Designing a minibinder for a dual specificity protein phosphatase family protein

Target sequence: MADISFVTPWLAVGGAIVTEEDVLSVLEKGITHVVNCRVGFDDKQLLRGRAAYLWDPAPDDRRPKPARWFTEAIRFTRAAMEDDRAKVLVHCTGGIDRSPSIAYAILRSMGYSEADAESAVLEGRPEARLPYRQYAEAAVKQFSGSGSENEGNVA

Starting binder sequence: MTIETDYENTESEVEIVKDYIIEYLRNYPEFFTEPIQEFEIEFKDGTSRTITLEEINGEWVEIK

Computed backbone of the complex, before any changes:
């Protein structure tokens, strides 16, 4: 049984997906898209195409993370959300550091304030932490500067 | 750098994890500019193994 928590109706954060039982539990909750942040375990063969899949790996070493690590997940999620039935799971091993930080970045990219994004993640999954928050902020600022932005801000 | 996995510390499964690490290195060349990189793999059973990878002619290969 996968350990996952919805932080919004369409975004979940969780720990490792290792068994068929884990996959079935994820699908039963309506997950259509999976982002895997683990370096040492790739879900692709386990999922067998039953969800859209992005392998977006990073180590959980509390060190700086490249902007691309966040912006790849943001792009994947934005594409998913063109279907209003989509539900996206972002997971790592513990669901404590990496995947909550990616979820935070996703919410920020969608217009959530810093406070609202933090609250969504931490209230939806109380054990979550945001050790990569500052790198998420830098990445979202860069993402907004490279995309169409109505406010005239430039990265 | 430490990479955790649910694989076992066996010769065949270490190769699987090594391939994942190499793919990760290829995805972020801007972060891995040094030609020698060291990783500690933490396995399902709590054991670990250190691998050292060297970039030779555009390929990451294990060295001792």

All structures and binding effects described here are computed, and none has been measured.

Should we expect glycine in place of the binder's Asn27, with lysine in place of Tyr28, to boost binding? No, a decline is predicted. Tyr28 rests against the target's Pro66, Arg68 and Trp69, whereas lysine gives up that packing and brings a positive charge near Arg68. Position 27 also loses its backbone hydrogen bond to Arg68. Either mutation could be responsible, and the starting design remains the reference for comparison.

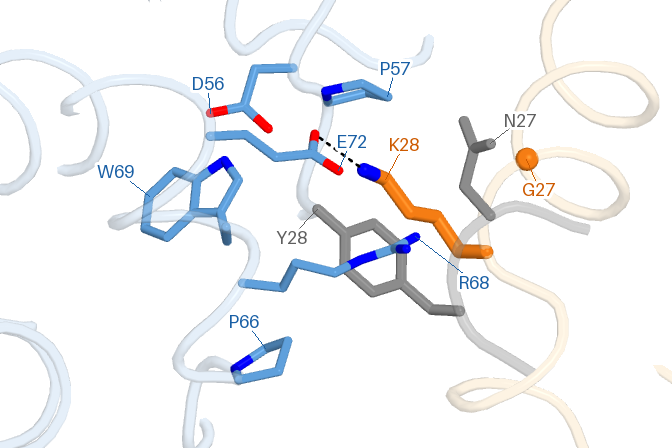
Lys28 and Gly27 near the target's Pro66, Arg68 and Trp69, with old side chains gray, new ones orange and target residues blue. These views use one predicted model apiece and draw its polar contacts as dashes; the description keeps to bonds found in a majority of the models.

Would you expect lysine in place of Arg26 to help the binder engage the target? No, predicted engagement seems unaffected. Neither side chain touches the target steadily, and both are positive. The binder's Tyr28 slips off the target's Trp69 at no evident cost. The reference stays.

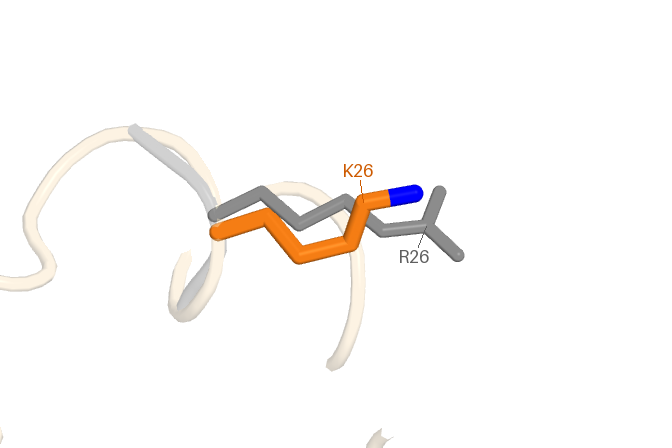
Lysine in place of Arg26, with no target residue near enough to show.

Does histidine in place of Tyr7, with lysine in place of Asn27, strengthen or weaken the complex? It strengthens the modelled complex. His7, in a loop, lies against the target's Phe41 just as tyrosine does. Lys27 keeps the backbone hydrogen bond to the target's Arg68 and adds packing against Pro57, while the binder's Glu30 gains a salt bridge to Arg68. The credit cannot be divided, and both mutations enter the reference.

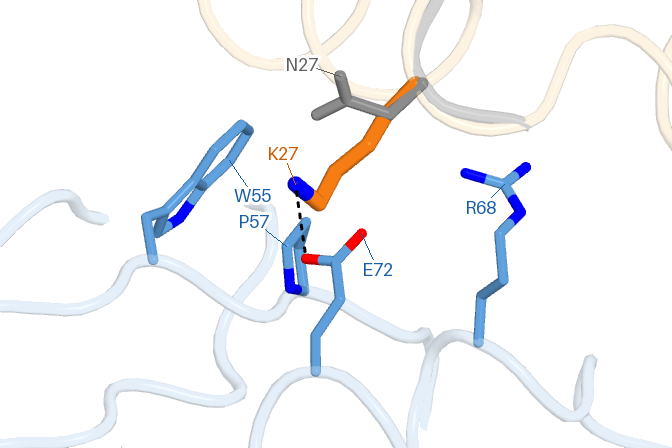
Lysine in place of Asn27 beside the target's Trp55, Pro57, Arg68 and Glu72.

Would a candidate with tyrosine in place of Phe31 outcompete the reference for the target? Yes, the prediction is that it would. Both rings sit against the target's Lys65 and Pro66, so the contacts do not explain the gain. Tyrosine's hydroxyl may suit the polar groups on this target loop. Tyr31 is carried forward.

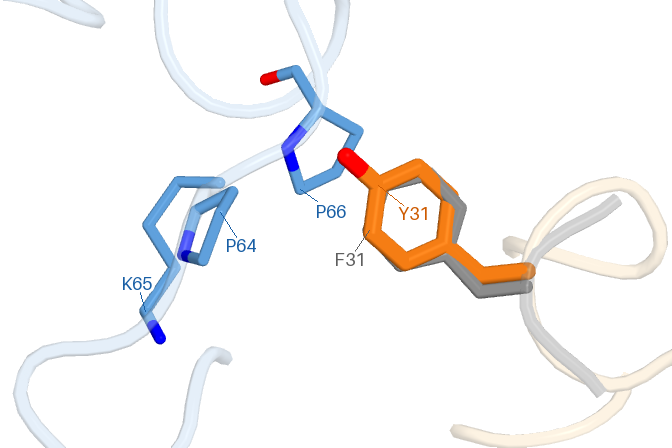
Tyrosine in place of Phe31 beside the target's Pro64, Lys65 and Pro66.

Does a candidate with glutamate in place of Tyr20 outperform the reference? No, it is predicted to underperform. From the binder's first helix, Tyr20 covers the target's Gly40, Phe41 and Asp42. Glutamate loses Gly40 but hydrogen-bonds to the backbone of Asp42. Placing a negative charge beside that aspartate probably costs more than the bond repays, and Tyr20 stays.

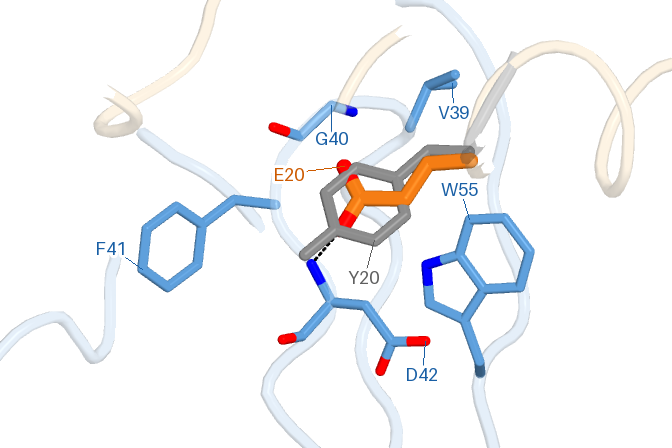
Glutamate in place of Tyr20 near the target's Gly40, Phe41 and Asp42.

Should we expect tyrosine in place of Glu23, with valine in place of Lys27, to boost binding? No, expect essentially no change. Tyr23 keeps glutamate's contact with the target's Trp55 and reaches Pro57. Valine retains the backbone bond to Arg68 but gives up Pro57 and a salt bridge that Lys27 makes with the target's Glu72 in the reference. Gains and losses may cancel, and neither mutation is kept.

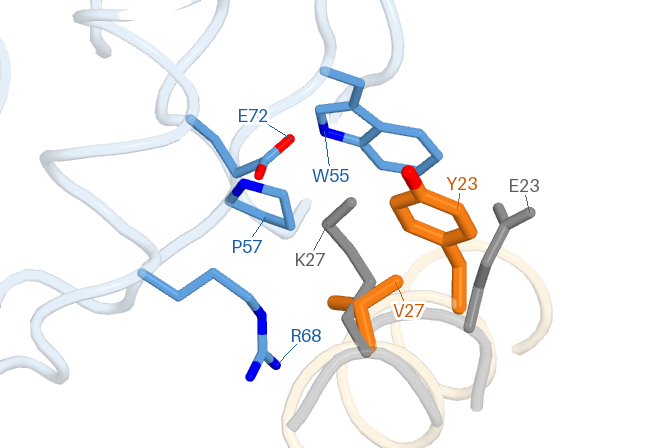
Tyr23 and Val27 near the target's Trp55, Pro57, Arg68 and Glu72.

Would you expect arginine in place of Tyr24 to help the binder engage the target? No, it is predicted to hinder engagement severely. Both side chains reach from the helix to the target's Val39, Pro57 and Pro59. With those partners unchanged, the likely problem is a charged group pressed onto a nonpolar patch. The binder's Lys27 also leaves Pro57. Tyr24 stays.

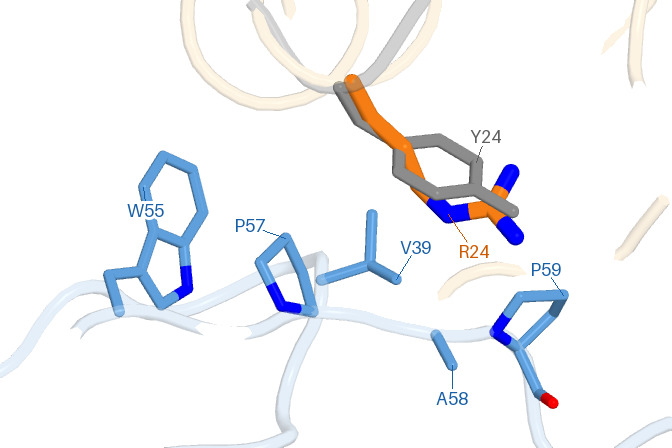
Arginine in place of Tyr24 near the target's Val39, Pro57 and Pro59.

Does tryptophan in place of Glu4, with threonine in place of His7, strengthen or weaken the complex? It greatly weakens the predicted complex. Glu4, on the binder's first strand, forms salt bridges with the target's Arg38 and Arg98 and a hydrogen bond with Thr93, while His7 touches Phe41. The candidate cannot be placed on the target reliably, so its contacts are unknown. Losing the acid between the arginines is a plausible cause, though Thr7 may contribute. Both mutations are dropped.

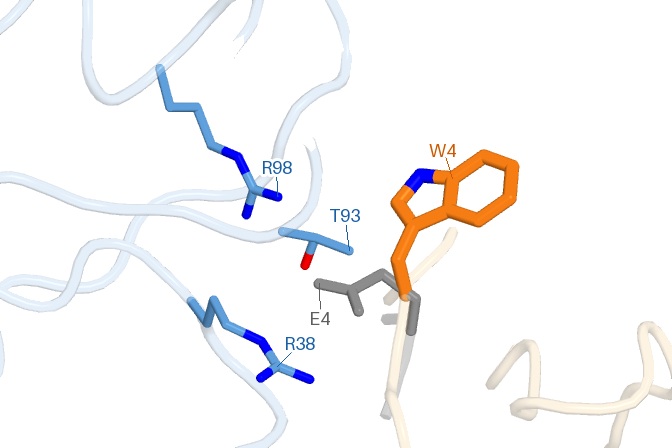
Tryptophan in place of Glu4, with the target's Arg38, Thr93 and Arg98.

Would a candidate with asparagine in place of Tyr20 and methionine in place of Tyr24 outcompete the reference? Yes, in the model it would. Asn20 trades packing on the target's Gly40, Phe41 and Asp42 for a hydrogen bond to the Val39 backbone and contact with Trp55. Met24, flexible and nonpolar, keeps Val39 and Pro57 and exchanges Pro59 for Ala58.

Shedding these rings may let the helix settle more snugly. The binder's Lys27 leaves Glu72 and bonds to the Trp55 backbone, Tyr28 bonds to the target's Asp56, and Tyr31 reaches Pro64. The mutations join the reference as a pair, their separate effects unknown.

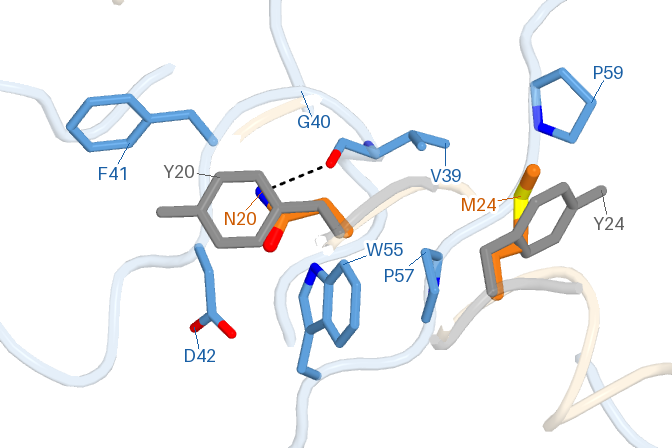
Asn20 and Met24 near the target's Val39, Trp55, Pro57 and Pro59.

Does a candidate with asparagine in place of Asp6 and lysine in place of Arg26 outperform the reference? No, predicted performance is on par. Asn6 preserves the loop's packing against the target's Val18 and Phe41, and a hydrogen bond to Arg38 replaces the salt bridge. Position 26 again has no lasting partner. The reference is unchanged.

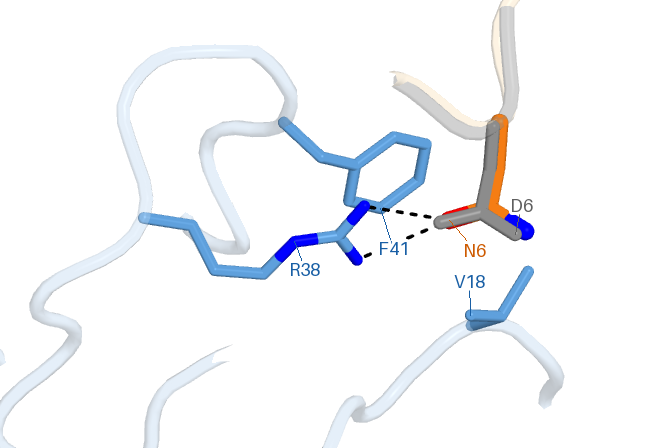
Asparagine in place of Asp6 beside the target's Val18, Arg38 and Phe41.

Should we expect tyrosine in place of Val17 to boost binding? No, expect a steep decline. Valine, in the binder's helix, only grazes the target's Gly40, whereas tyrosine presses against it. The binder's Thr5 loses its hold on Gly40, and Glu4 loses its salt bridge to Arg38. The large ring seems to crowd out more valuable contacts, so Val17 stays.

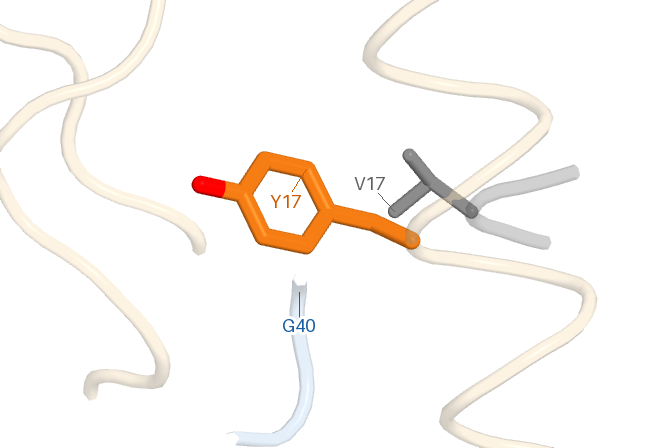
Tyrosine in place of Val17 beside the target's Gly40.

Would you expect asparagine in place of Asp6, on its own, to help the binder engage the target? No, modelled engagement is about the same. Contact with the target's Val18 and Phe41 persists, and the Arg38 salt bridge again becomes a hydrogen bond. A similarly shaped neutral residue apparently suffices here, though the reference keeps Asp6.

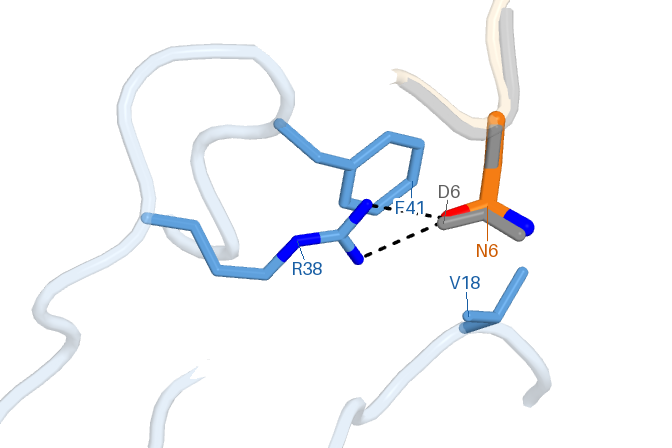
The lone mutation to Asn6, with the target's Val18, Arg38 and Phe41.

Does serine in place of Thr5, with tyrosine in place of Glu30, strengthen or weaken the complex? It weakens the predicted complex sharply. Thr5 nestles against the target's Gly40 and bonds to its backbone, but serine touches Phe41 instead. The neighbouring Glu4 loses the target's Thr93 and its Arg38 salt bridge, suggesting that the strand shifts. Tyr30 keeps glutamate's contact with Pro66 but loses the packing and salt bridge with Arg68. Either mutation could be to blame, and neither is kept.

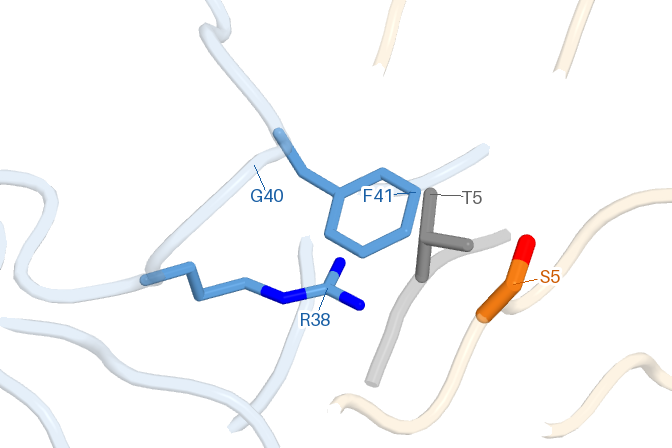
Serine in place of Thr5 near the target's Arg38, Gly40 and Phe41.

Would a candidate with threonine in place of Asn20 and glutamate in place of Tyr31 outcompete the reference? No, it is predicted to lose. Thr20 reproduces asparagine's contacts with the target's Val39 and Trp55. In the reference, Tyr31 lies against the target's Pro59, Pro64, Lys65 and Pro66 and hydrogen-bonds to Asp61, Lys65 and the Pro64 backbone. Glutamate merely brushes Pro64 and Pro66, making it the likelier, though unproven, cause. The reference stands.

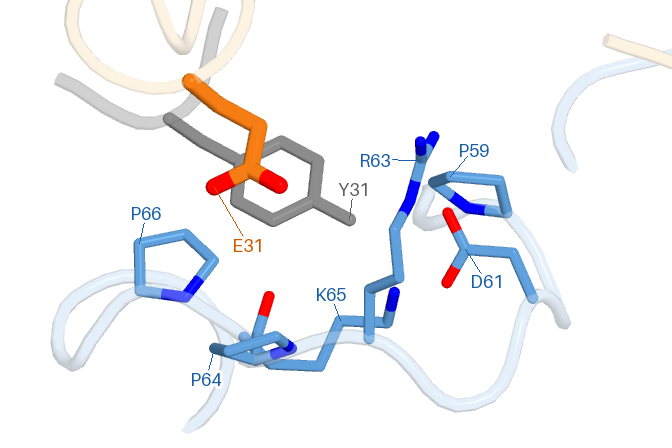
Glutamate in place of Tyr31 by the target's Pro59, Asp61, Pro64, Lys65 and Pro66.

Does a candidate with valine in place of the binder's Phe39 outperform the reference? No, the two are predicted to be evenly matched. This position is on the binder's second strand, and neither side chain makes persistent contact with the target. Small rearrangements elsewhere have no apparent net effect, and Phe39 stays.

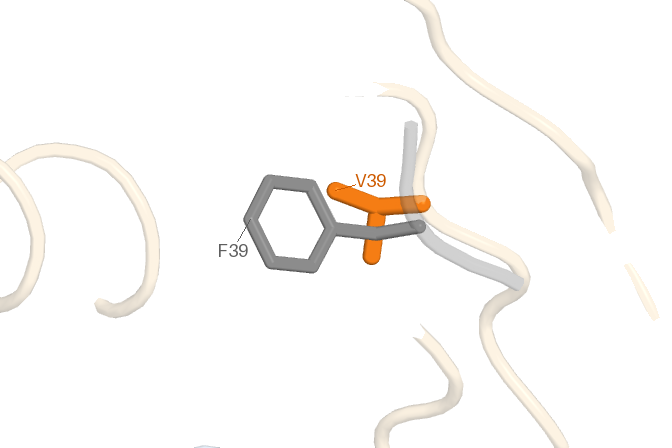
Valine in place of the binder's Phe39, with no target residue in range.

Should we expect arginine in place of Thr5, with methionine in place of Asp6, to boost binding? No, a large decline is predicted. Arg5 gives up threonine's grip on the target's Gly40 and only skims Arg38, which shares its charge. Met6 keeps none of aspartate's contacts with Val18, Arg38 or Phe41, and the binder's His7 also leaves Phe41. Together the mutations appear to dislodge the loop, and both are discarded.

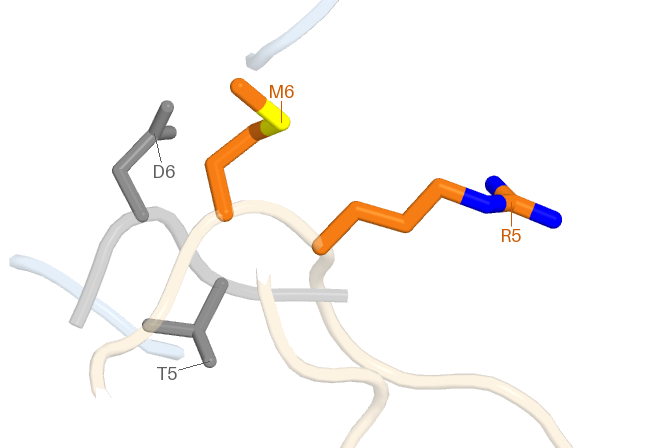
Arg5 and Met6, with the old binder overlaid on the new pose and no target residue close enough to show.

Would you expect tyrosine in place of Glu4, with glycine in place of Lys27, to help the binder engage the target? No, it should hinder engagement in the model. Tyr4 only grazes the target's Arg38 and Gly40, forfeiting glutamate's links to Arg38, Arg98 and Thr93. Gly27 keeps the backbone bond to Arg68 but loses the bond to Trp55. Both losses may count, and the reference remains.

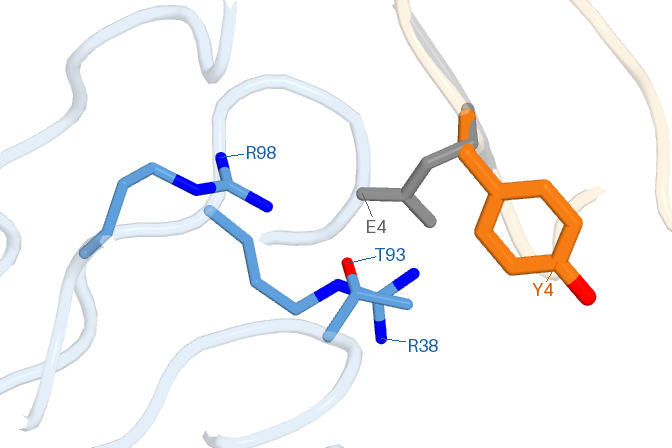
Tyrosine in place of Glu4, with the target's Arg38, Thr93 and Arg98.

The best design overall carries His7, Asn20, Met24, Lys27 and Tyr31. It is predicted to bind far better than the starting design, and its interface is modelled with confidence.

Final binder sequence: MTIETDHENTESEVEIVKDNIIEMLRKYPEYFTEPIQEFEIEFKDGTSRTITLEEINGEWVEIK

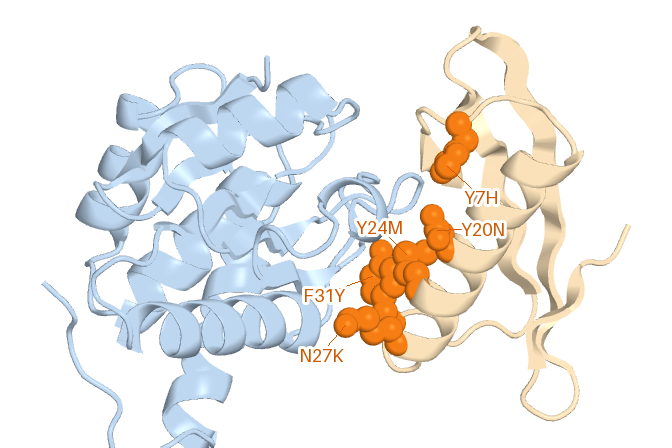
The final complex, with the target pale blue, the binder pale orange and side chains that differ from the start as orange spheres.

At one end of the site, the predictions favor glutamate at binder position 4 to meet the target's Arg38, Arg98 and Thr93, and threonine at 5 against Gly40. Aspartate or asparagine serves at 6, with a ring at 7 against Phe41. Candidates altering position 4 or 5 all fare worse, although each also carries another mutation.

Along the binder's helix, they favor a small residue at 17 and the pairing of neutral, polar Asn20 with nonpolar Met24 over the target's Val39, Trp55 and Pro57. Lysine suits position 27, though it is not essential. In the following loop, they favor tyrosines at 28 and 31 against the proline-rich target surface, with Glu30 facing Arg68.

They disfavor bulk at binder position 17, an acid at 20 and a positive charge at 24, and probably also charged replacements for Tyr28 or Tyr31. The mutations tried at 26 and 39, away from the interface, bring no predicted benefit.